The target was a DNA-binding protein from Rhodobacterales.

Target sequence: MTAAATNLYLSVDQVALRYNVSKDSIWRWKRKGDFPAPVKLGGTTTRWRLADIEQWEVELACGFVASLSFEPDALMGR

Starting nanobody, numbered sequentially along the chain: QVQLQESGGGLVQAGGSLRLSCAASGTDSIIDVMGWYRQAPGKERELVAGINIVGITNYADSVKGRFTISRDNAKNTVYLQMNSLKPEDTAVYYCAVRLHHASGYGGSADYWGQGTQVTVSS

The predicted pose of the binder on its target:
């Protein structure tokens, strides 16, 4: 696999752009534990691993398929 | 508490178009899925279209090719562009959202709008 154009680590700005949300939204998601945890590069620089972001997106896609019916009867816990 | 504000419904002639909007507010949680259901008189409520935060969509077969769902994550707003409307599309349209739940993936919507009437005259 050629990775010449792929960022292995994303800044908060790049993550916010990916989902079209504010940086504040990314920090809130991280704080609540609903979003992949970042890493510290060099002890001071906060970044997200692209692989962790992509895995989280796979999990969302799987959850979306499981919830394909917003149909009340099929998925209302019955 | 999540609040959903729907707009864009109304009366339109067959073949016409409408665009529904639904803005969600009142939560810091990730809104995983946003979507639209509809209910016509004497019928069960049915899914029309859904879209998740990464842009994966699902449509009822009866609206494929005519309706387009989209979302603006910066505004927590979902849109339904309804083209080539038919009298059979007449219904109350409900916005629905599901929040992301770290402990599991529920099937039902967490919050529902009050509904907006769409009436398509022949």
């Amino acid at each position: 696999m050629t990775a010449a154009a792929t960022n292995l680590y994303l800044s908060v700005d790049q993550v916010a752009l990916r989902y079209n949300v504010s940086k504040d939204s990314i920090w809130r998601w991280k704080r609540k534990g609903d979003f992949p945890a970042p890493v510290k590069l060099g002890g001071t620089t906060t970044r997200w691993r692209l692989a962790d972001i992509e895995q989280w997106e796979v999990e969302l896609a799987c959850g979306f398929v499981a919830s394909l019916s917003f149909e009340p009867d099929a998925l209302m816990g019955r | 508490q999540v609040q959903l504000q729907e707009s864009g419904g109304g009366l339109v002639q067959a073949g016409g178009s409408l665009r529904l909007s639904c803005a969600a507010s009142g939560t810091d949680s990730i809104i995983d899925v946003m979507g639209w259901y509809r209910q016509a008189p004497g019928k069960e409520r049915e899914l029309v279209a859904g879209i998740n935060i990464v842009g994966i969509t699902n449509y009822a077969d009866s609206v494929k090719g005519r309706f387009t769902i989209s979302r603006d994550n910066a505004k927590n707003t979902v849109y339904l562009q309804m083209n080539s409307l038919k009298p059979e599309d007449t219904a109350v349209y409900y916005c629905a959202v599901r929040l992301h739940h770290a402990s599991g993936y529920g099937g039902s919507a967490d919050y529902w709008g009050q509904g907006t009437q769409v009436t398509v005259s022949s």

All structures and outcomes described here were computed, and no affinity was measured.

## Design 1: positions 28 and 53

Binder Asp28 was changed to Glu and Ile53 to Tyr. In CDR1, Asp28 had lain against target Arg28, while Ile53 in CDR2 had rested on target Trp29. The computed result was weaker binding. No reliable pose emerged, so neither new side chain could be assessed. Since Glu preserves the charge, crowding by the tyrosine ring was a plausible but untested explanation.

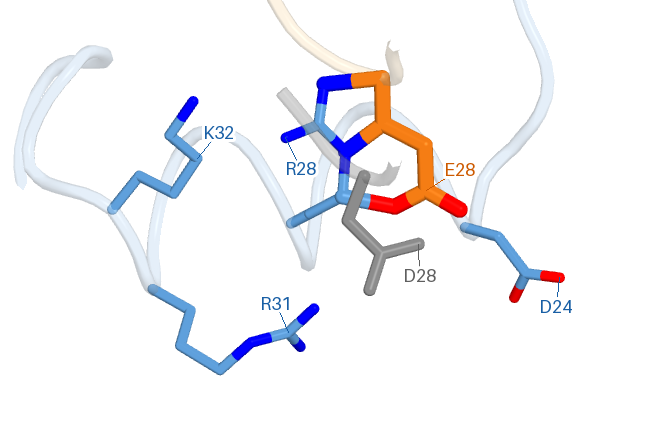
Asp28 to Glu near target Asp24, Arg28, Arg31 and Lys32, with the old side chain gray, the new one orange and target residues blue. In every panel, a dashed line is a polar contact in that particular model; the text goes by what most predictions agree on, which may be fewer bonds.

## Design 2: positions 53 and 56

Ile53 to Ala and Ile56 to Val shortened CDR2 side chains that had contacted target Trp29 and target Ala61 and Phe64, respectively. There was reason to expect weaker binding. The pose was again uncertain, although both substitutions removed nonpolar surface that may have been needed to cover the target helices.

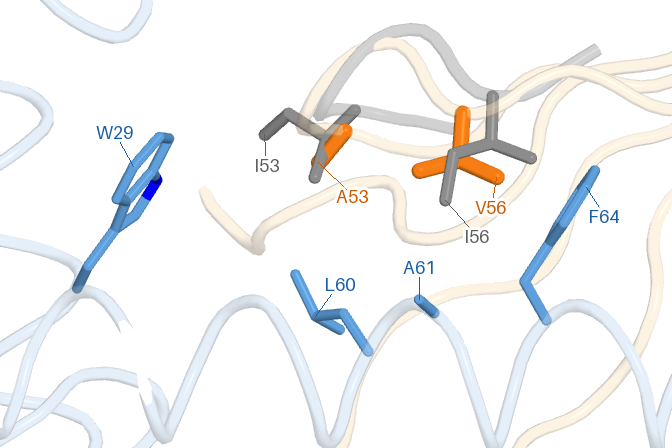
Ile56 to Val and Ile53 to Ala, with target Trp29, Leu60, Ala61 and Phe64.

## Design 3: positions 30 and 98

Ile30 to Leu altered a CDR1 residue lying against target Trp29, Asp34 and Trp56, and Arg98 to Ile removed a CDR3 hydrogen bond to target Ser67. The prediction was a probable gain in affinity, and this design became the parent sequence.

In a shifted pose, Leu30 stayed on both tryptophans and Ile98 only grazed Ser67. Binder Asp28 reached target Lys32, and binder Glu44 was no longer near the like charge of target Asp73. A better aromatic fit or reduced repulsion may have contributed, but neither substitution could be credited alone.

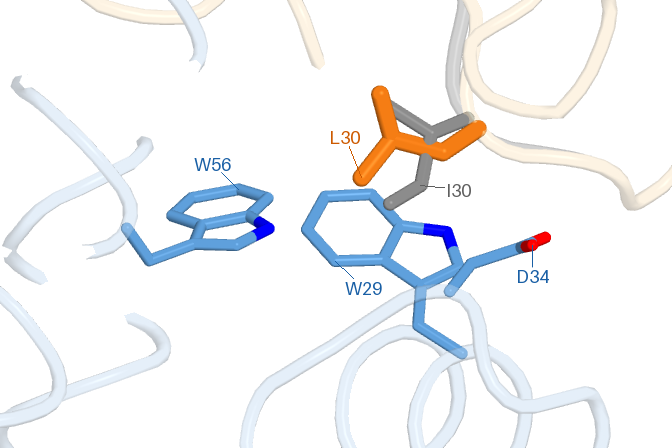
Ile30 to Leu, with target Trp29, Asp34 and Trp56.

## Design 4: positions 33 and 107

Val33 to Lys was combined with Gly107 to Arg. Val33 in CDR1 had contacted target Phe64, and Gly107 in CDR3 had brushed target Glu71. Afterwards, the modelled affinity was lower. The pose moved, with Lys33 against target Phe64 and Leu68 and Arg107 skimming target Ser67 and Phe70. Placing a charged lysine in a hydrophobic patch was the likelier cost.

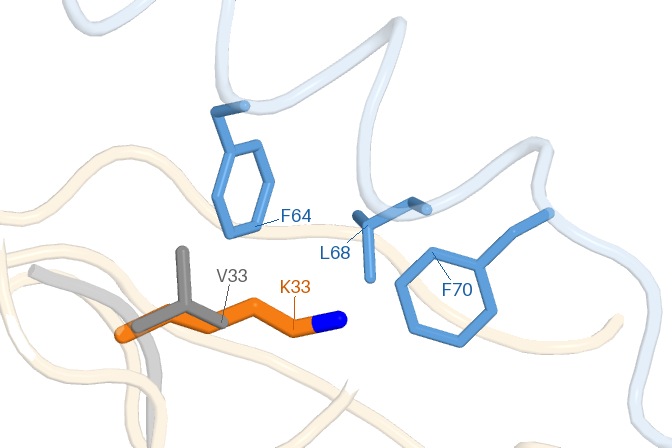
Val33 to Lys, with target Phe64, Leu68 and Phe70.

## Design 5: position 33

Val33 to Ile enlarged the side chain facing target Phe64. The target was predicted to be engaged about as well as by the parent sequence. Ile33 kept that contact, while target Lys32 exchanged its contact with binder Asp28 for a hydrogen bond to binder Ser29. The extra carbon apparently found nothing more to cover.

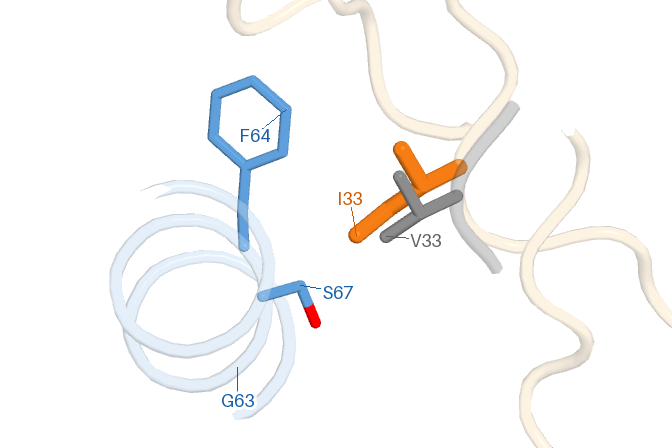
Val33 to Ile, with target Gly63, Phe64 and Ser67.

## Design 6: position 107

Gly107, marginally in contact with target Glu71, was changed to Lys. The substitution was computed to be roughly neutral for binding. Lys107 only grazed target Phe70, which binder Ile98 now contacted, and target Lys32 again switched from Asp28 to Ser29. The lysine formed no salt bridge, which may explain the lack of benefit.

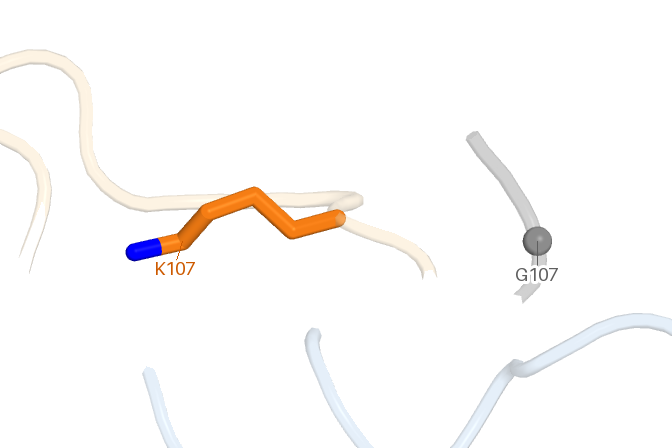
Gly107 to Lys, with the old binder laid onto the new pose and no target residue near enough to be drawn.

## Design 7: positions 29 and 106

Ser29 to Ala was paired with Gly106 to Val. Ser29 in CDR1 had lightly touched target Trp29, Lys32 and Asp34, whereas Gly106 in CDR3 had no stable partner. Computed binding was essentially unaltered. Neither replacement made a lasting contact, suggesting that both sites were peripheral. Binder Tyr105 gained target Ala66, while binder Asp28 lost target Lys32.

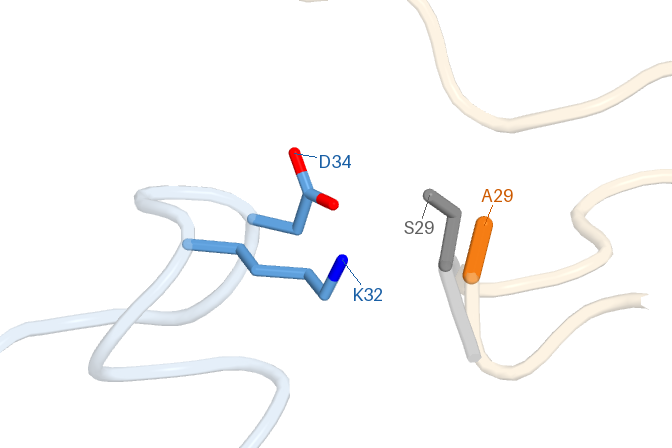
Ser29 to Ala, with target Lys32 and Asp34.

## Design 8: position 105

Tyr105 to Met replaced a CDR3 ring that had rested on target Ser67. Binding was expected to be neither appreciably stronger nor weaker. Met105 made only glancing contact with target Ala66, and the contact between binder Asp28 and target Lys32 lapsed. The ring therefore seemed dispensable.

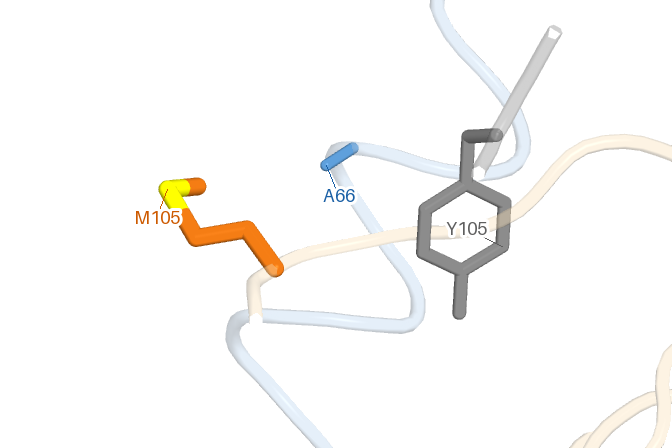
Tyr105 to Met beside target Ala66, with the old binder laid onto the new pose.

## Design 9: positions 56 and 107

Ile56 to Leu was introduced with Gly107 to Arg. Ile56 had lain on target Ala61 and Phe64, and Gly107 at the fringe of target Glu71. The models indicated a probable gain in affinity, and both substitutions were carried forward.

Leu56 kept the same partners, Arg107 skimmed target Phe70 and Glu71, and binder framework Arg45 gained a contact with target Pro72. The branching of leucine may have suited the helix surface better, but the contacts did not establish which substitution mattered.

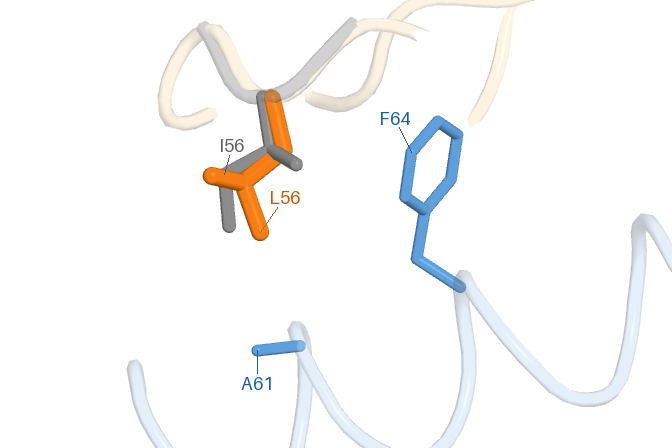
Ile56 to Leu, with target Ala61 and Phe64.

## Design 10: positions 50 and 52

Gly50 to Phe and Asn52 to Ser changed CDR2 residues facing target Phe64, which the glycine had only brushed and the asparagine had contacted fully. Predicted affinity remained about the same. Both replacements lay against Phe64, but binder Val54 lost target Tyr19. The added aromatic contact may have been offset by that loss.

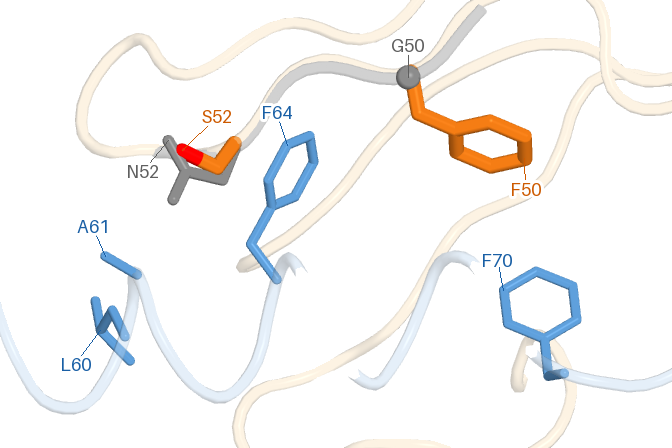
Asn52 to Ser and Gly50 to Phe, with target Leu60, Ala61, Phe64 and Phe70.

## Design 11: positions 53 and 98

Ile53, resting on target Trp29, and Ile98, grazing target Ser67, were each changed to Arg. In the model, the target was engaged far worse than by the parent sequence, and no dependable pose was found. Arg98 had been compatible with the starting complex, so a long, charged residue at position 53 was the stronger suspect. Every replacement of Ile53 had coincided with an uncertain pose, although none was tested alone.

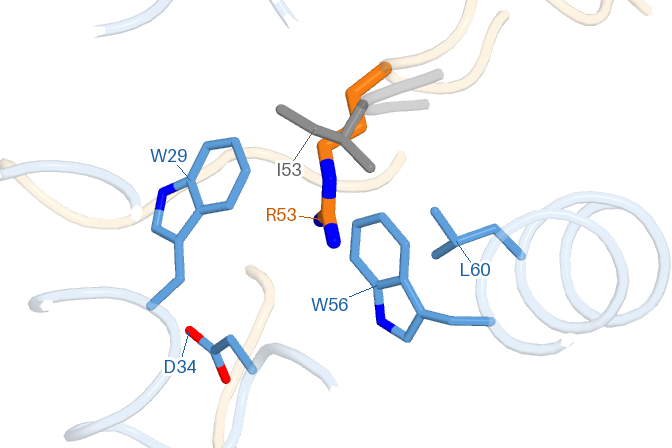
Ile53 to Arg, with target Trp29, Asp34, Trp56 and Leu60.

## Design 12: position 107

Arg107 to Trp replaced a side chain loosely touching target Phe70 and Glu71. This was predicted to neither help nor hinder binding much. Trp107 settled against Phe70, but contact at this edge of the interface apparently added little.

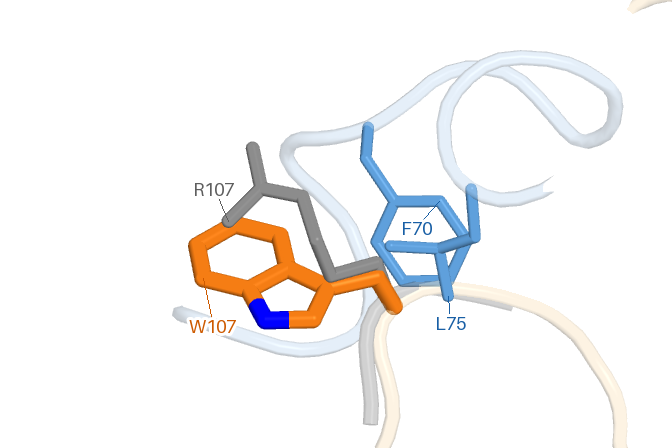
Arg107 to Trp, with target Phe70 and Leu75.

## Design 13: positions 105 and 107

Tyr105 to Phe was combined with Arg107 to Ala. Tyr105 now lay on target Gly63, and Arg107 just reached target Phe70 and Glu71. The calculation gave largely unaltered binding. Phe105 spread over target Cys62, Gly63 and Ala66, while Ala107 grazed target Ser67 and Phe70. This tolerance at position 107 indirectly favored Leu56 as the source of the gain in design 9.

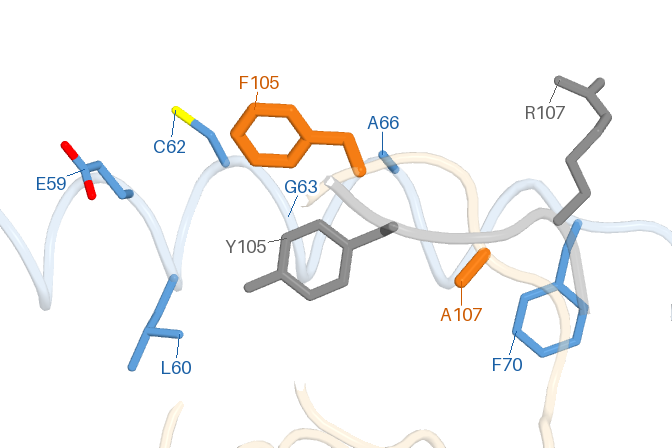
Tyr105 to Phe and Arg107 to Ala, with target Glu59, Leu60, Cys62, Gly63, Ala66 and Phe70.

## Design 14: position 100

His100 in CDR3, which had contacted target Asp34, was changed to Tyr. There was reason to expect stronger binding, and the design became the parent sequence. Tyr100 retained Asp34, extended onto target Trp56 and Leu60, and formed a hydrogen bond with Trp56. The longer side chain probably covered nonpolar surface that histidine could not reach while also offering a polar partner.

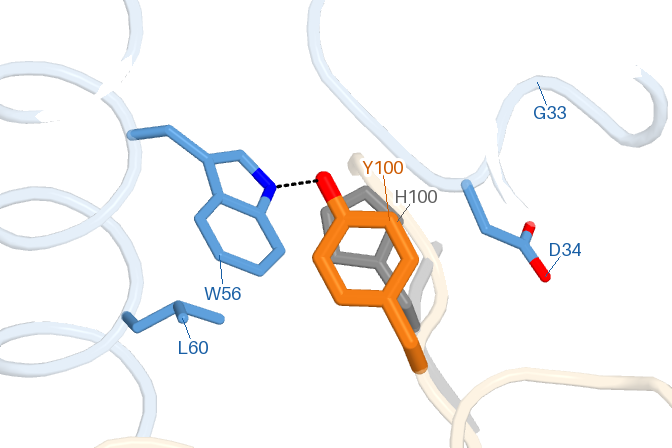
His100 to Tyr, with target Gly33, Asp34, Trp56 and Leu60.

## Design 15: position 54

Val54 to Leu lengthened a CDR2 side chain resting on target Tyr19. The prediction was a likely gain in affinity, and the substitution was retained. Leu54 contacted target Glu57 and Leu60 as well as Tyr19, and its greater reach presumably filled the space between these helical residues.

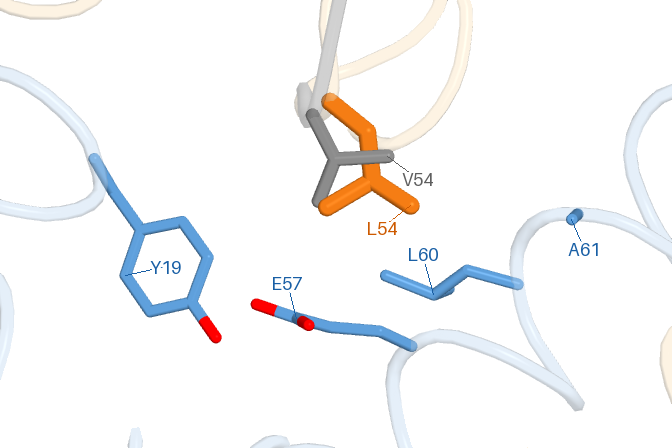
Val54 to Leu, with target Tyr19, Glu57, Leu60 and Ala61.

## Design 16: positions 30 and 32

Leu30 to Arg was paired with Asp32 to Tyr in CDR1. Leu30 had by now contacted target Trp29, Asp34 and Trp56, with a backbone hydrogen bond to Asp34, while Asp32 had brushed target Leu60. The modelled affinity was much lower.

Arg30 remained on the tryptophans and hydrogen-bonded to the Asp34 backbone. Tyr32 lay against Leu60 and hydrogen-bonded to the backbone of target Leu60 and Phe64. However, binder Tyr100 lost both its packing and its hydrogen bond with Trp56. The larger residues may have displaced it, and burying the arginine charge may have added to the cost.

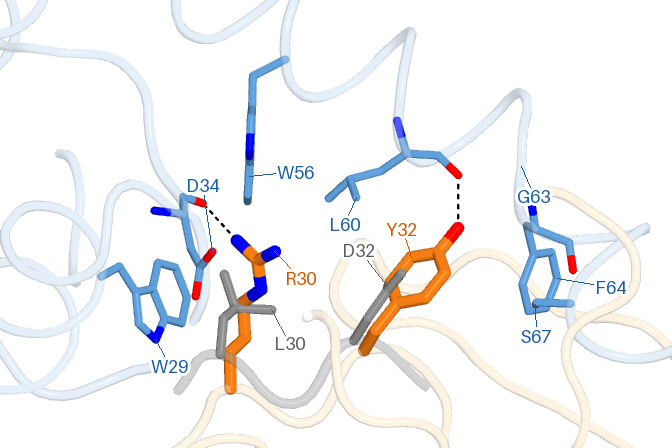
Leu30 to Arg and Asp32 to Tyr, with target Trp29, Asp34, Trp56, Leu60, Gly63, Phe64 and Ser67.

## The final sequence and the target's preferences

Design 15 was the best overall, with a confidently modelled interface and far better predicted binding than the starting nanobody. It carried Ile30 to Leu, Val54 to Leu, Ile56 to Leu, Arg98 to Ile, His100 to Tyr and Gly107 to Arg.

Final sequence: QVQLQESGGGLVQAGGSLRLSCAASGTDSLIDVMGWYRQAPGKERELVAGINILGLTNYADSVKGRFTISRDNAKNTVYLQMNSLKPEDTAVYYCAVILYHASGYGRSADYWGQGTQVTVSS

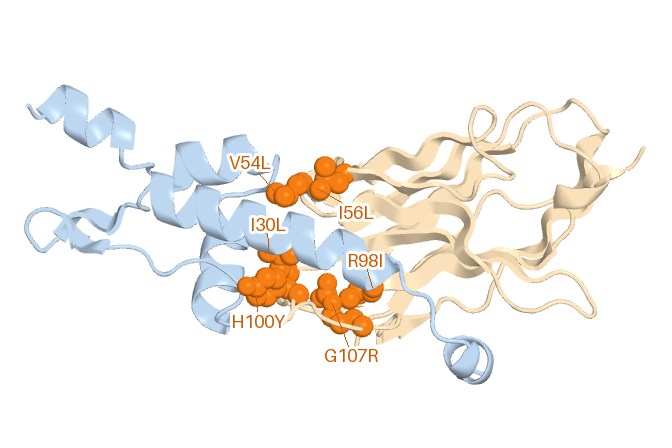
The final complex, with the target pale blue, the binder pale orange and side chains differing from the start shown as orange spheres.

The predictions favored medium-sized aliphatic side chains over the target's hydrophobic helical surface: Leu30 on Trp29 and Trp56, Ile53 on Trp29, Leu54 on Tyr19 and Leu60, Leu56 on Ala61 and Phe64, and Val or Ile at position 33 on Phe64. They also favored Tyr100, which combined ring packing with a hydrogen bond to target Trp56. Only Leu54 and Tyr100 were isolated as individual gains. Around this core, binder Asp28 formed a salt bridge with target Arg28, framework Tyr37 covered target Phe70, and framework Asn73 and Ala74 hydrogen-bonded to the backbone of target Tyr19 and Asn20.

Binder positions 29 and 105 to 107 appeared permissive and offered little predicted benefit. On the evidence of paired substitutions, the predictions argued against positive charge at positions 30, 33 and 53, against shrinking or enlarging Ile53, and against added bulk that separated Tyr100 from target Trp56.